A nanobody on the helix and loop of a DUF1659 protein

The most distinctive residue at this site is K36, the only positively charged side chain in a patch that is otherwise mostly small, greasy or neutral. It belongs to the target, a DUF1659 domain-containing protein from Dictyoglomus, and lies in a loop with N33, N34, I35 and, a little further along, A39. Beside that loop runs a helix that presents E42, A43, Y45, T46, V47, Q49 and V50, with S53 and L54 further on. A binder here has to deal with two surfaces at once: a loop with exposed backbone and one positive charge, and a helix whose middle is greasy and whose one acid is E42.

The target chain reads: MPVQSLPYNSRLILRVQIGVQSGNPVLRNRSFNNIKPDATDEAVYTVAQVLGSLQKYPVVKVVRTNDEEIIEA

The binder is a nanobody, a single antibody domain that makes contact through three loops (CDR1, CDR2 and CDR3) and some of its framework. Both chains are numbered straight through from their first residue, so binder numbers may differ from antibody schemes.

The starting binder reads: QVQLVESGGGLVQAGGSLRLSCAASGATDSISIMTWFRQAPGKEREFVAAVLVSSGKTTYLPSVKGRFTISRDNAKNTVYLQMSSLKPEDTAVYYCGGVEIDWGDGISILQYWGQGTQVTVSS

Predicted starting complex, target first:
């Protein structure tokens, strides 16, 4: 049975550093959901950079997650 | 559709300055963010700078912060990249970008690109 994956959603995760505890960074994820899957990585990254500039904590990582439906072709 | 046209590239000695321009035309009211990216030979396209149209807020690649300034002329639909203290590692094709964000039942993010302008920094 052939199968295929159908992208249906993306989310953007900004990981920011909100402090230091016992010499270790304290990190927080900020999630931006419901992004259509056809957005390019460059466009998503641009949005991430702008969103990072609107808040005071340094952004340490930009992560994109993608959801796919697996269906019988 | 949105058209973006870069100009101002060229050959410059290390330590020099250049100002890149990007003229936007077409359905430009939909553009939320204007950007500069660059691509050196054999490397991936790299984010350089962005400006949020609504507020003028800017952000930069850390290695260019303090040397490059993105700005926008609202009256002319033009974005600029003022580059100073140029280094050989800044050599690349520089691309103007525009990002359209549509807030529907899902967030649509569309990227528009210009054709690129070559910047070459000689040592």
């Amino acid at each position: 049975m052939p199968v295929q994956s159908l992208p249906y959603n993306s989310r953007l995760i900004l990981r920011v550093q909100i402090g230091v505890q016992s010499g270790n960074p304290v990190l927080r994820n900020r999630s931006f959901n419901n992004i259509k899957p056809d957005a390019t990585d460059e466009a998503v990254y641009t949005v991430a950079q702008v969103l990072g500039s609107l808040q005071k904590y340094p952004v340490v990582k930009v992560v994109r997650t993608n959801d796919e439906e697996i269906i019988e072709a | 559709q949105v058209q973006l046209v870069e100009s101002g590239g060229g050959l410059v000695q290390a330590g020099g300055s250049l100002r890149l321009s990007c003229a936007a035309s077409g359905a430009t009211d939909s553009i939320s963010i204007m950007t500069w990216f660059r691509q050196a030979p054999g490397k991936e396209r790299e984010f350089v700078a962005a400006v949020l149209v609504s507020s003028g807020k800017t952000t930069y690649l850390p290695s260019v912060k303090g040397r490059f300034t993105i700005s926008r002329d609202n009256a002319k639909n033009t974005v600029y990249l003022q580059m100073s203290s140029l280094k050989p590692e800044d050599t690349a094709v520089y691309y103007c970008g525009g990002v359209e964000i549509d807030w529907g039942d899902g967030i649509s993010i569309l990227q528009y690109w210009g054709q690129g302008t070559q910047v070459t920094v000689s040592s």

Everything below, structures and outcomes alike, is computed by a model and has not been tested in the laboratory.

In the starting model, CDR1 places I33 against the target's T46, V47 and V50, with T35 next to it on T46. CDR2 covers the far end of the helix: L52 lies on V50 and L54, T59 on Q49 and V50, and K57 on S53 and L54, with a hydrogen bond to the backbone of S53. In CDR3, I107 pairs backbone to backbone with N34 and K36, I109 sits among I35, A43 and V47, and V99 rests on T46. From the framework, F37 and W113 lean on E42, and F47 on Y45 and Q49. This is the first running best.

The first mutant carries L52K+D105N+G106D+I107V, one replacement in CDR2 and three in CDR3. With these introduced, the predicted affinity of the binder for the target falls sharply, and the running best stays. L52 had covered the target's V50 and L54, I107 had paired with the loop, and D105 and G106 had only grazed it. The model finds no dependable placement for the mutant, so there are no new contacts to read. A charged lysine facing greasy V50 and L54 is a plausible problem, but four replacements came together and none can be blamed alone.

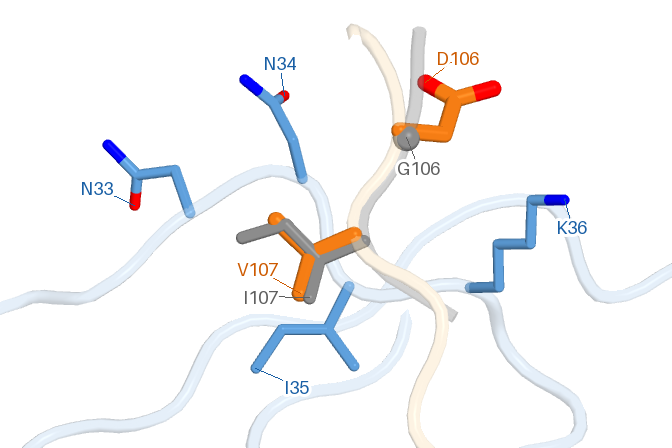
Close-up of I107V and G106D near the target's N33, N34, I35 and K36, with the old side chains in gray, the new ones in orange and the target's residues in blue. Only one of the repeated predictions is pictured each time, with dashes for its possible hydrogen bonds; the text follows the consensus of the predictions, so the two can differ.

The next mutant is A50M, in CDR2. With A50M, binding comes out far weaker than for the running best in the model, and the replacement is dropped. The binder's A50 is a small residue that just reaches the target's T46 and V50. Once methionine is there, the predicted pose is no longer reliable. The likely reason is size: a long side chain may not fit where alanine did.

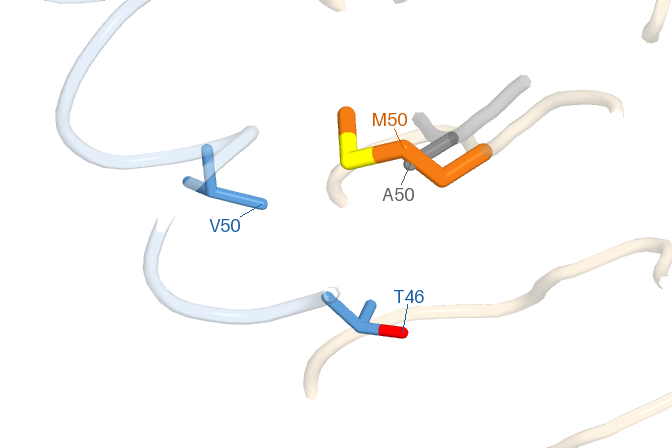
Close-up of A50M beside the target's T46 and V50.

Now comes I33K+D105P+I107R+S108Y, which touches CDR1 and CDR3. The change seems to hurt badly, by the model's estimate, and the running best is kept. I33 had rested on the target's T46, V47 and V50, and I107 had held the loop, while D105 and S108 only skimmed K36. None of the four new residues has a trustworthy position. Lysine in place of isoleucine puts charge against a greasy stretch, and arginine at 107 brings a second positive charge near K36. Either could matter, and the mutant cannot separate them.

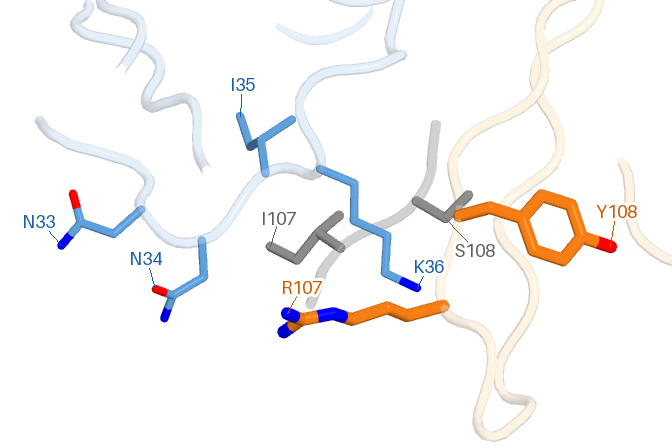
Close-up of I107R and S108Y, laid onto the earlier design's pose, with the target's N33, N34, I35 and K36.

A gentler replacement at the same CDR1 position follows: I33L. It leaves the predicted hold of the binder on the target, versus the running best, much looser, so isoleucine stays. The original side chain touches T46, V47 and V50 of the helix, and with leucine the model cannot settle on a pose. The two side chains are equally greasy and equal in size, so the difference presumably lies in their shape.

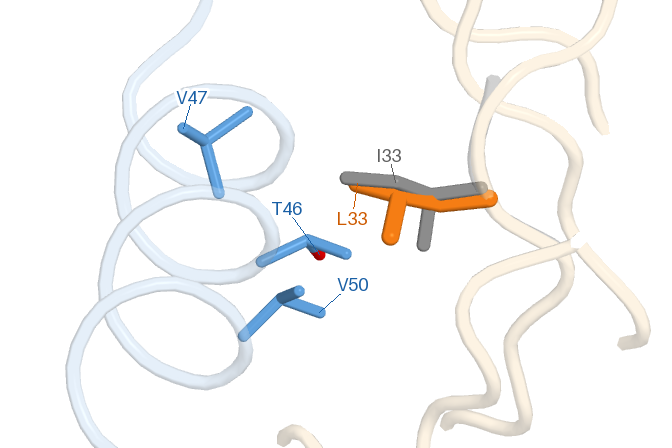
Close-up of I33L against the target's T46, V47 and V50.

The mutant T59N changes a CDR2 residue near the end of the helix. With T59N introduced, the modelled affinity of the binder for the target falls, clearly though not drastically, and T59 is retained. Threonine touches the target's Q49 and V50. Asparagine hydrogen-bonds to Q49, both side chain and backbone, and reaches S53, but no longer covers V50. The added hydrogen bonds apparently do not repay the lost greasy contact.

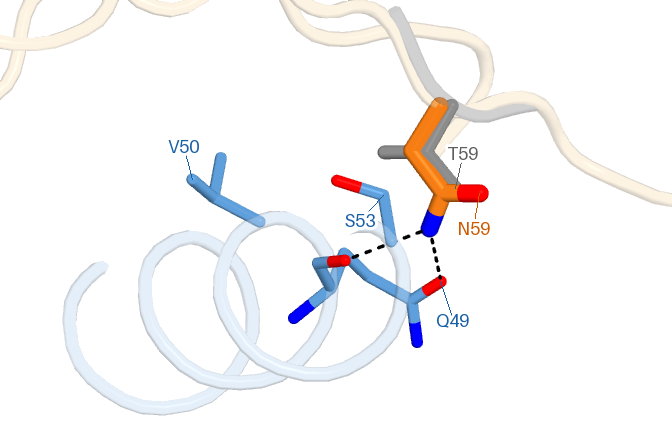
Close-up of T59N with the target's Q49, V50 and S53.

Q111W sits at the end of CDR3, facing the start of the helix. With Q111W, predicted binding comes out far weaker than for the running best, which remains in place. Glutamine makes only light contact with the target's T40, E42, A43 and T46. The tryptophan version has no well-defined pose, and its bulk may simply be too much for the space.

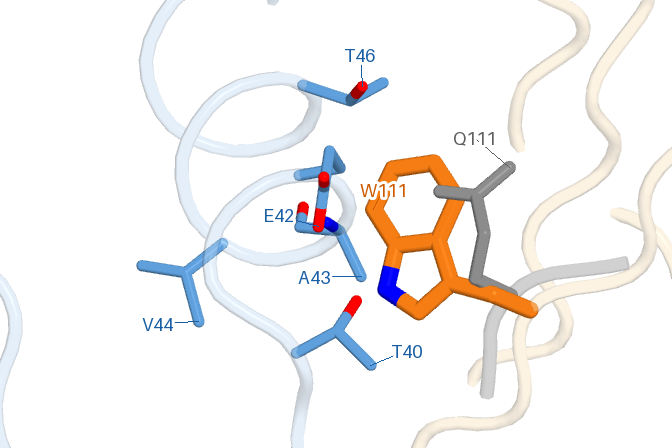
Close-up of Q111W, laid onto the earlier design's pose, with the target's T40, E42, A43, V44 and T46.

Another combined mutant is T58S+T59G+G106P+I107P, two replacements in CDR2 and two in CDR3. The change seems to hurt a great deal in the model, and nothing is carried forward. T59 had covered Q49 and V50, I107 had paired with the backbone of N34 and K36, and T58 and G106 had been marginal. All four end up without a clear placement. Proline lacks the backbone hydrogen that other residues can use for pairing, so I107P may cost the loop contact, though the other three replacements share the suspicion.

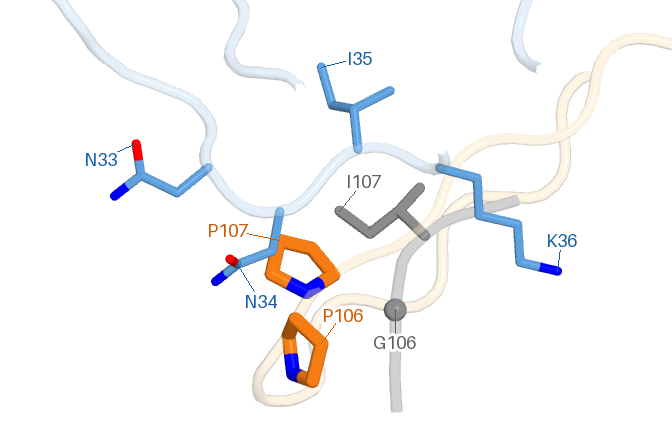
Close-up of I107P and G106P near the target's N33, N34, I35 and K36.

I33F+V99A+I101A+I109L swaps greasy residues for other greasy residues in CDR1 and CDR3. It leaves the expected hold of the binder on the target, versus the running best, far looser, and the running best stands. I33 and I109 had both been pressed against V47, V99 against T46, and I101 had lightly touched V47. The mutant's pose is too uncertain to interpret. Greasiness is mostly preserved, so altered size and shape are the likelier trouble, with no single culprit identified.

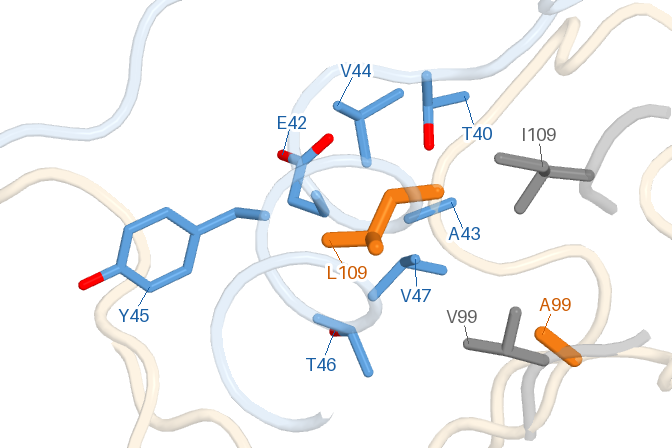
Close-up of I109L and V99A, laid onto the earlier design's pose, with the target's T40, E42, A43, V44, Y45, T46 and V47.

G106D now appears by itself, in CDR3 next to the target's loop. With G106D introduced, the predicted affinity of the binder for the target rises, and this mutant becomes the running best. Glycine only brushed N34 and K36, whereas D106 lies against K36. I101 now reaches V47 and S108 reaches K36, while I107 gives up its side-chain contact with N34. A negative charge beside the positive K36 is a reasonable explanation.

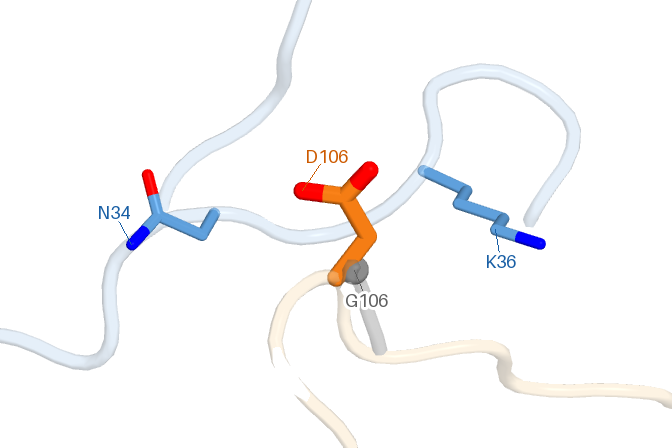
Close-up of G106D with the target's N34 and K36.

On this new background, I33V trims the CDR1 isoleucine by one carbon. With I33V, binding comes out far weaker than for the running best in the prediction, and I33 is kept. Valine still touches the target's T46 and V50 but loses V47. Elsewhere K57 lets go of L54 and T59 of V50, and a new hydrogen bond from the backbone of D105 to N34 does not compensate. The smaller side chain probably fills the space less well.

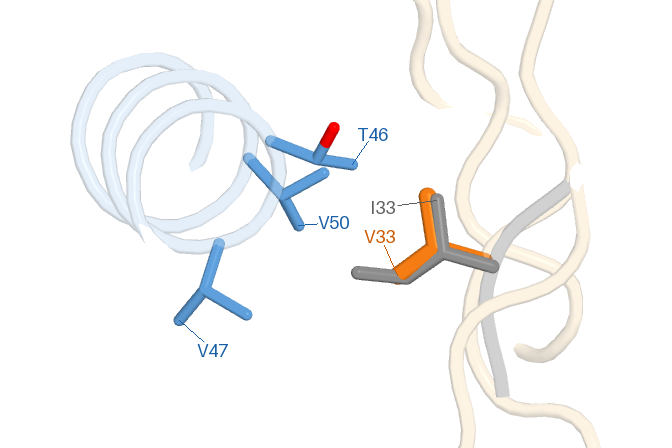
Close-up of I33V against the target's T46, V47 and V50.

I109W places a large aromatic ring in CDR3. The change seems to hurt severely, according to the model, and I109 remains. Isoleucine nestles among the target's I35, A43 and V47, where loop and helix meet. With tryptophan there is no pose to rely on, probably because the ring is too big for that spot.

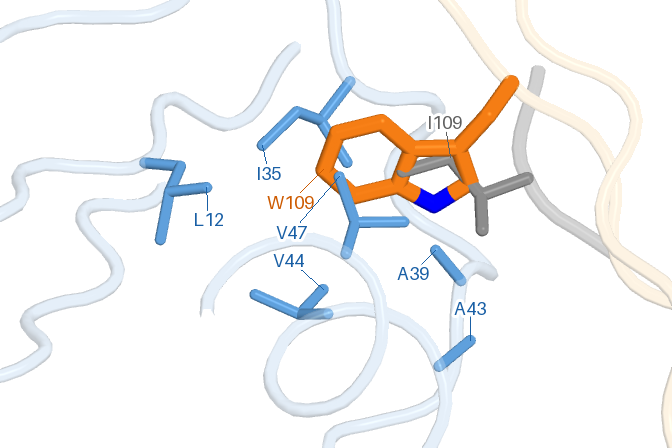
Close-up of I109W with the target's L12, I35, A39, A43, V44 and V47.

I107V tests the loop-pairing position of CDR3 alone. It leaves the predicted hold of the binder on the target, versus the running best, about as it was, and the replacement is not adopted. The backbone pairing with N34 and K36 survives, the side chain keeps I35 and adds N34, and the binder's framework R45 forms a salt bridge with the target's E42. The main work at 107 seems to be done by the backbone, which valine leaves intact. Since G106D and I107V are each tolerated here, suspicion about the first mutant shifts toward L52K and D105N, without proof.

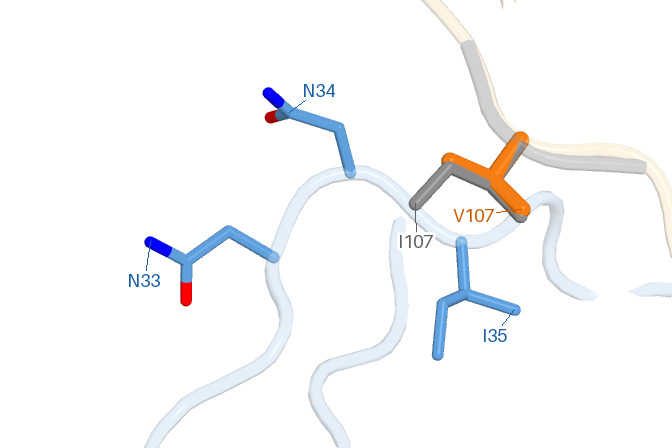
Close-up of I107V near the target's N33, N34 and I35.

T35S removes one methyl group in CDR1. With T35S introduced, the modelled affinity of the binder for the target rises, and the mutant becomes the running best, now carrying G106D+T35S. Threonine had rested on the target's T46, and serine scarcely reaches it. The listed contacts show only a loss, so they do not explain the gain; relief of slight crowding is one possibility.

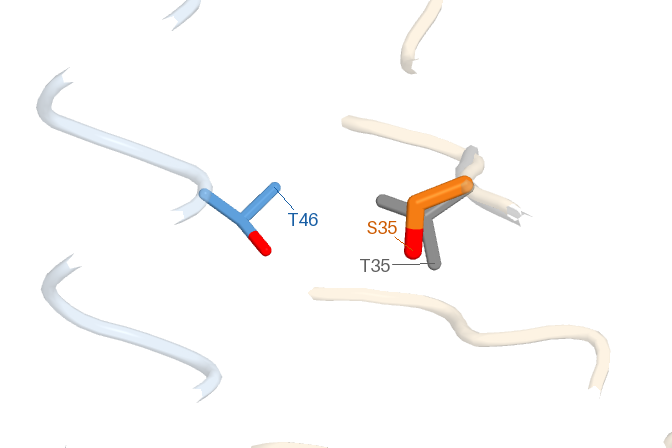
Close-up of T35S beside the target's T46.

I107V returns on the updated background. With I107V, predicted binding comes out about equal to the running best, which is left unchanged. Again the pairing with N34 and K36 persists, and valine touches both N34 and I35. No salt bridge from R45 appears this time, yet the result is the same, so that bridge is probably not decisive.

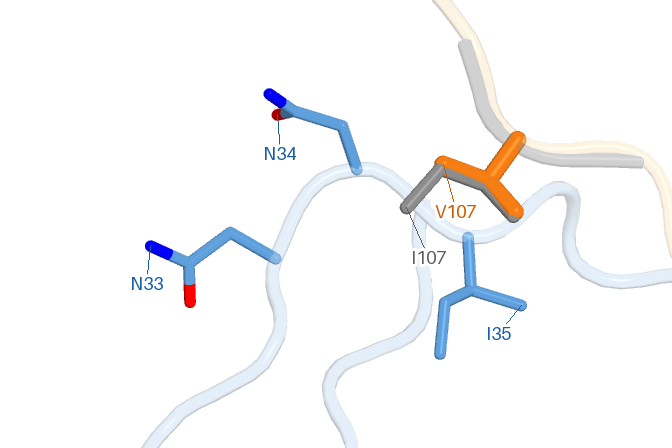
Close-up of I107V with the target's N33, N34 and I35, on the later background.

I33L is also tried again. The change seems to hurt badly in the model, and isoleucine stays. This time there is a pose to inspect, and leucine touches the same target residues as isoleucine: T46, V47 and V50. The contacts therefore do not account for the drop, which is a useful warning that a matching contact list need not mean a matching fit.

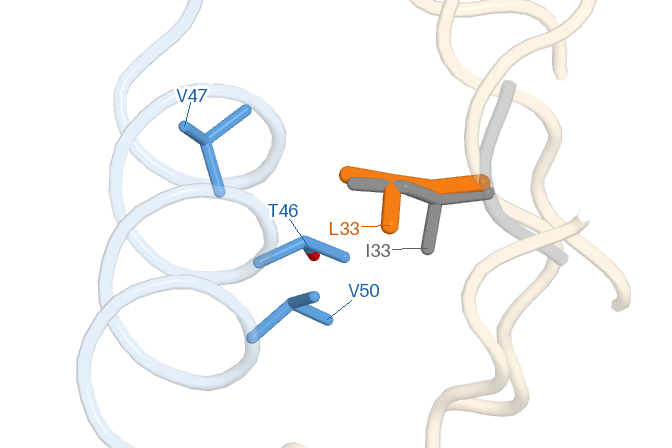
Close-up of I33L with the target's T46, V47 and V50, on the later background.

T58N lies in CDR2, at the edge of the interface. It leaves the computed hold of the binder on the target, versus the running best, essentially as it was, and T58 is kept. Both threonine and asparagine come only marginally near the target's S53, so a neutral result makes sense.

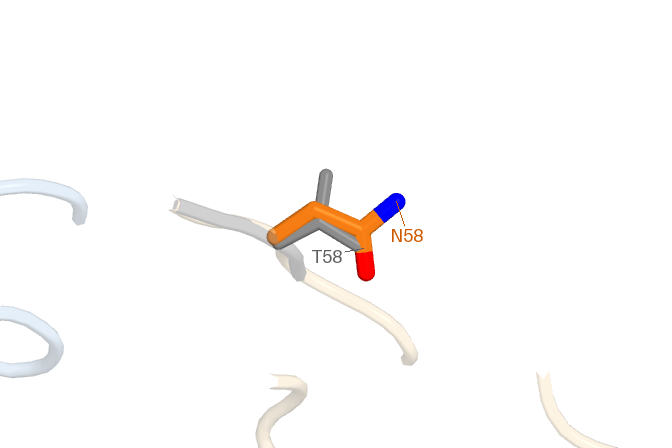
Close-up of T58N, where no target residue is close enough to be drawn.

L52F enlarges a greasy CDR2 residue. With L52F introduced, the predicted affinity of the binder for the target falls, and L52 is retained. Phenylalanine still covers the target's V50 and L54, but the neighboring T59 loses V50. The bulkier ring may be pushing that neighbor aside.

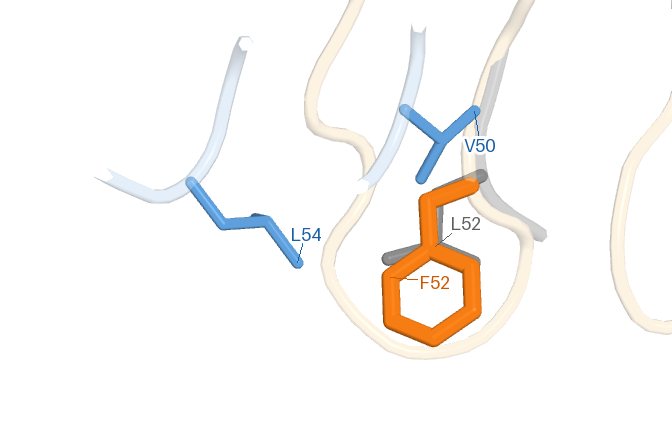
Close-up of L52F against the target's V50 and L54.

T59D puts a negative charge at the CDR2 position that asparagine occupied earlier. With T59D, binding comes out far weaker than for the running best in the model, and threonine stays. The contact of T59 with Q49 and V50 is replaced by no settled arrangement. A charge next to greasy V50 is likely to be unwelcome.

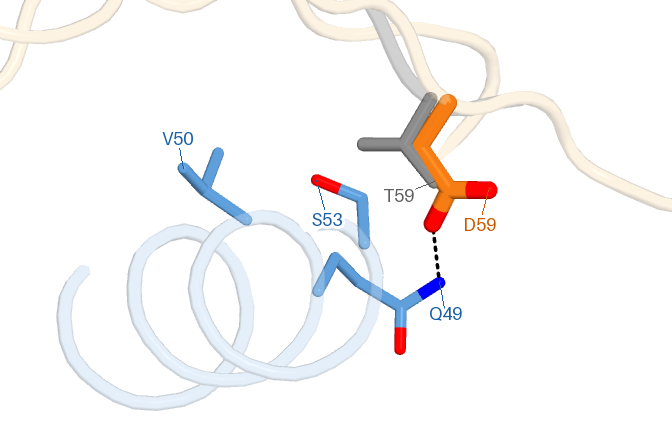
Close-up of T59D with the target's Q49, V50 and S53.

The last mutant combines K57R+W103E+D106G+Q111M, one replacement in CDR2 and three in CDR3, with D106G restoring the original glycine. The change seems to help, as far as the model can tell, and all four replacements are carried forward. R57 still covers S53 and L54 but loses the hydrogen bond to the backbone of S53. Position 103 has no steady target contact before or after. G106 falls back to grazing N34 and K36, and the side-chain contacts of I101 with V47, I107 with I35 and S108 with K36 disappear. Q111 had hydrogen-bonded to the backbone of A43; M111 instead lies across E42 and A43. Methionine's greasy, flexible chain may suit A43, but most listed changes are losses, and the contacts do not reveal which replacement helps.

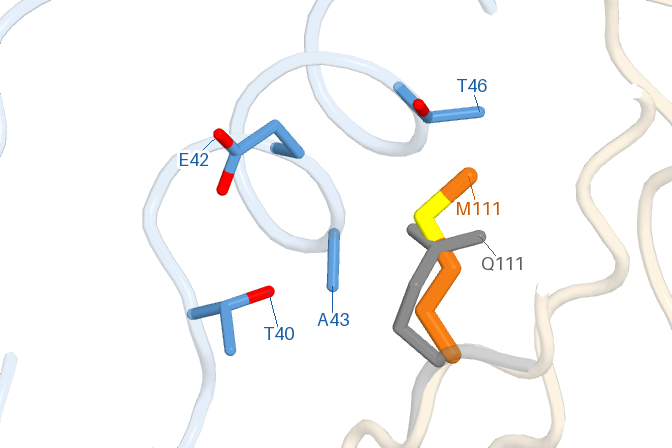
Close-up of Q111M with the target's T40, E42, A43 and T46.

This last mutant is the overall best, and its predicted improvement over the starting binder is large. It differs from the start by T35S+K57R+W103E+Q111M.

The final binder reads: QVQLVESGGGLVQAGGSLRLSCAASGATDSISIMSWFRQAPGKEREFVAAVLVSSGRTTYLPSVKGRFTISRDNAKNTVYLQMSSLKPEDTAVYYCGGVEIDEGDGISILMYWGQGTQVTVSS

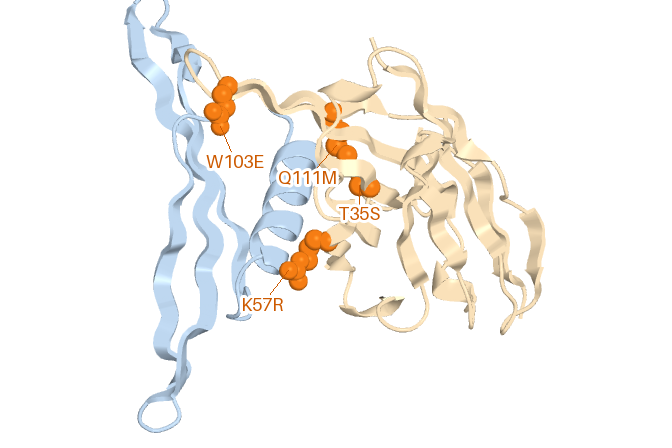
The whole final complex, with the target in pale blue, the binder in pale orange and the side chains that differ from the start as orange spheres.

What does this target want from a binder? The predictions favor a greasy, closely fitted core on the helix. Position 33 calls for isoleucine, facing V47 and V50: valine and leucine each fail there alone, and lysine and phenylalanine appear only in combinations that fail. Position 109 favors isoleucine among I35, A43 and V47, and tryptophan is to be avoided. Position 50 should stay small, since methionine does badly, and position 35 does better with serine than with threonine.

Over the far end of the helix, leucine at 52 suits V50 and L54 better than phenylalanine does. Threonine at 59 covers Q49 and V50, and neither asparagine's hydrogen bonds nor aspartate's charge replaces it. At 57, a long, positively charged side chain spans S53 and L54; arginine is part of the best design, though its own effect is not isolated. Position 58 matters little, at least between threonine and asparagine.

Along the loop, position 107 should keep its backbone pairing with N34 and K36, which isoleucine and valine do equally well; proline and arginine there occur only in failed combinations. Position 106 is less settled. Aspartate facing K36 helps the starting binder, yet the best design has glycine again, in a mutant that changed three other residues too. At 111, methionine belongs to the best design while tryptophan fails, which hints at a slim, flexible side chain over E42 and A43. The framework's F37, F47 and W113 stay in contact with the helix throughout the start and final models, but no replacement tests them. The broad lesson is that close fit counts for more here than added bulk, charge or hydrogen bonds.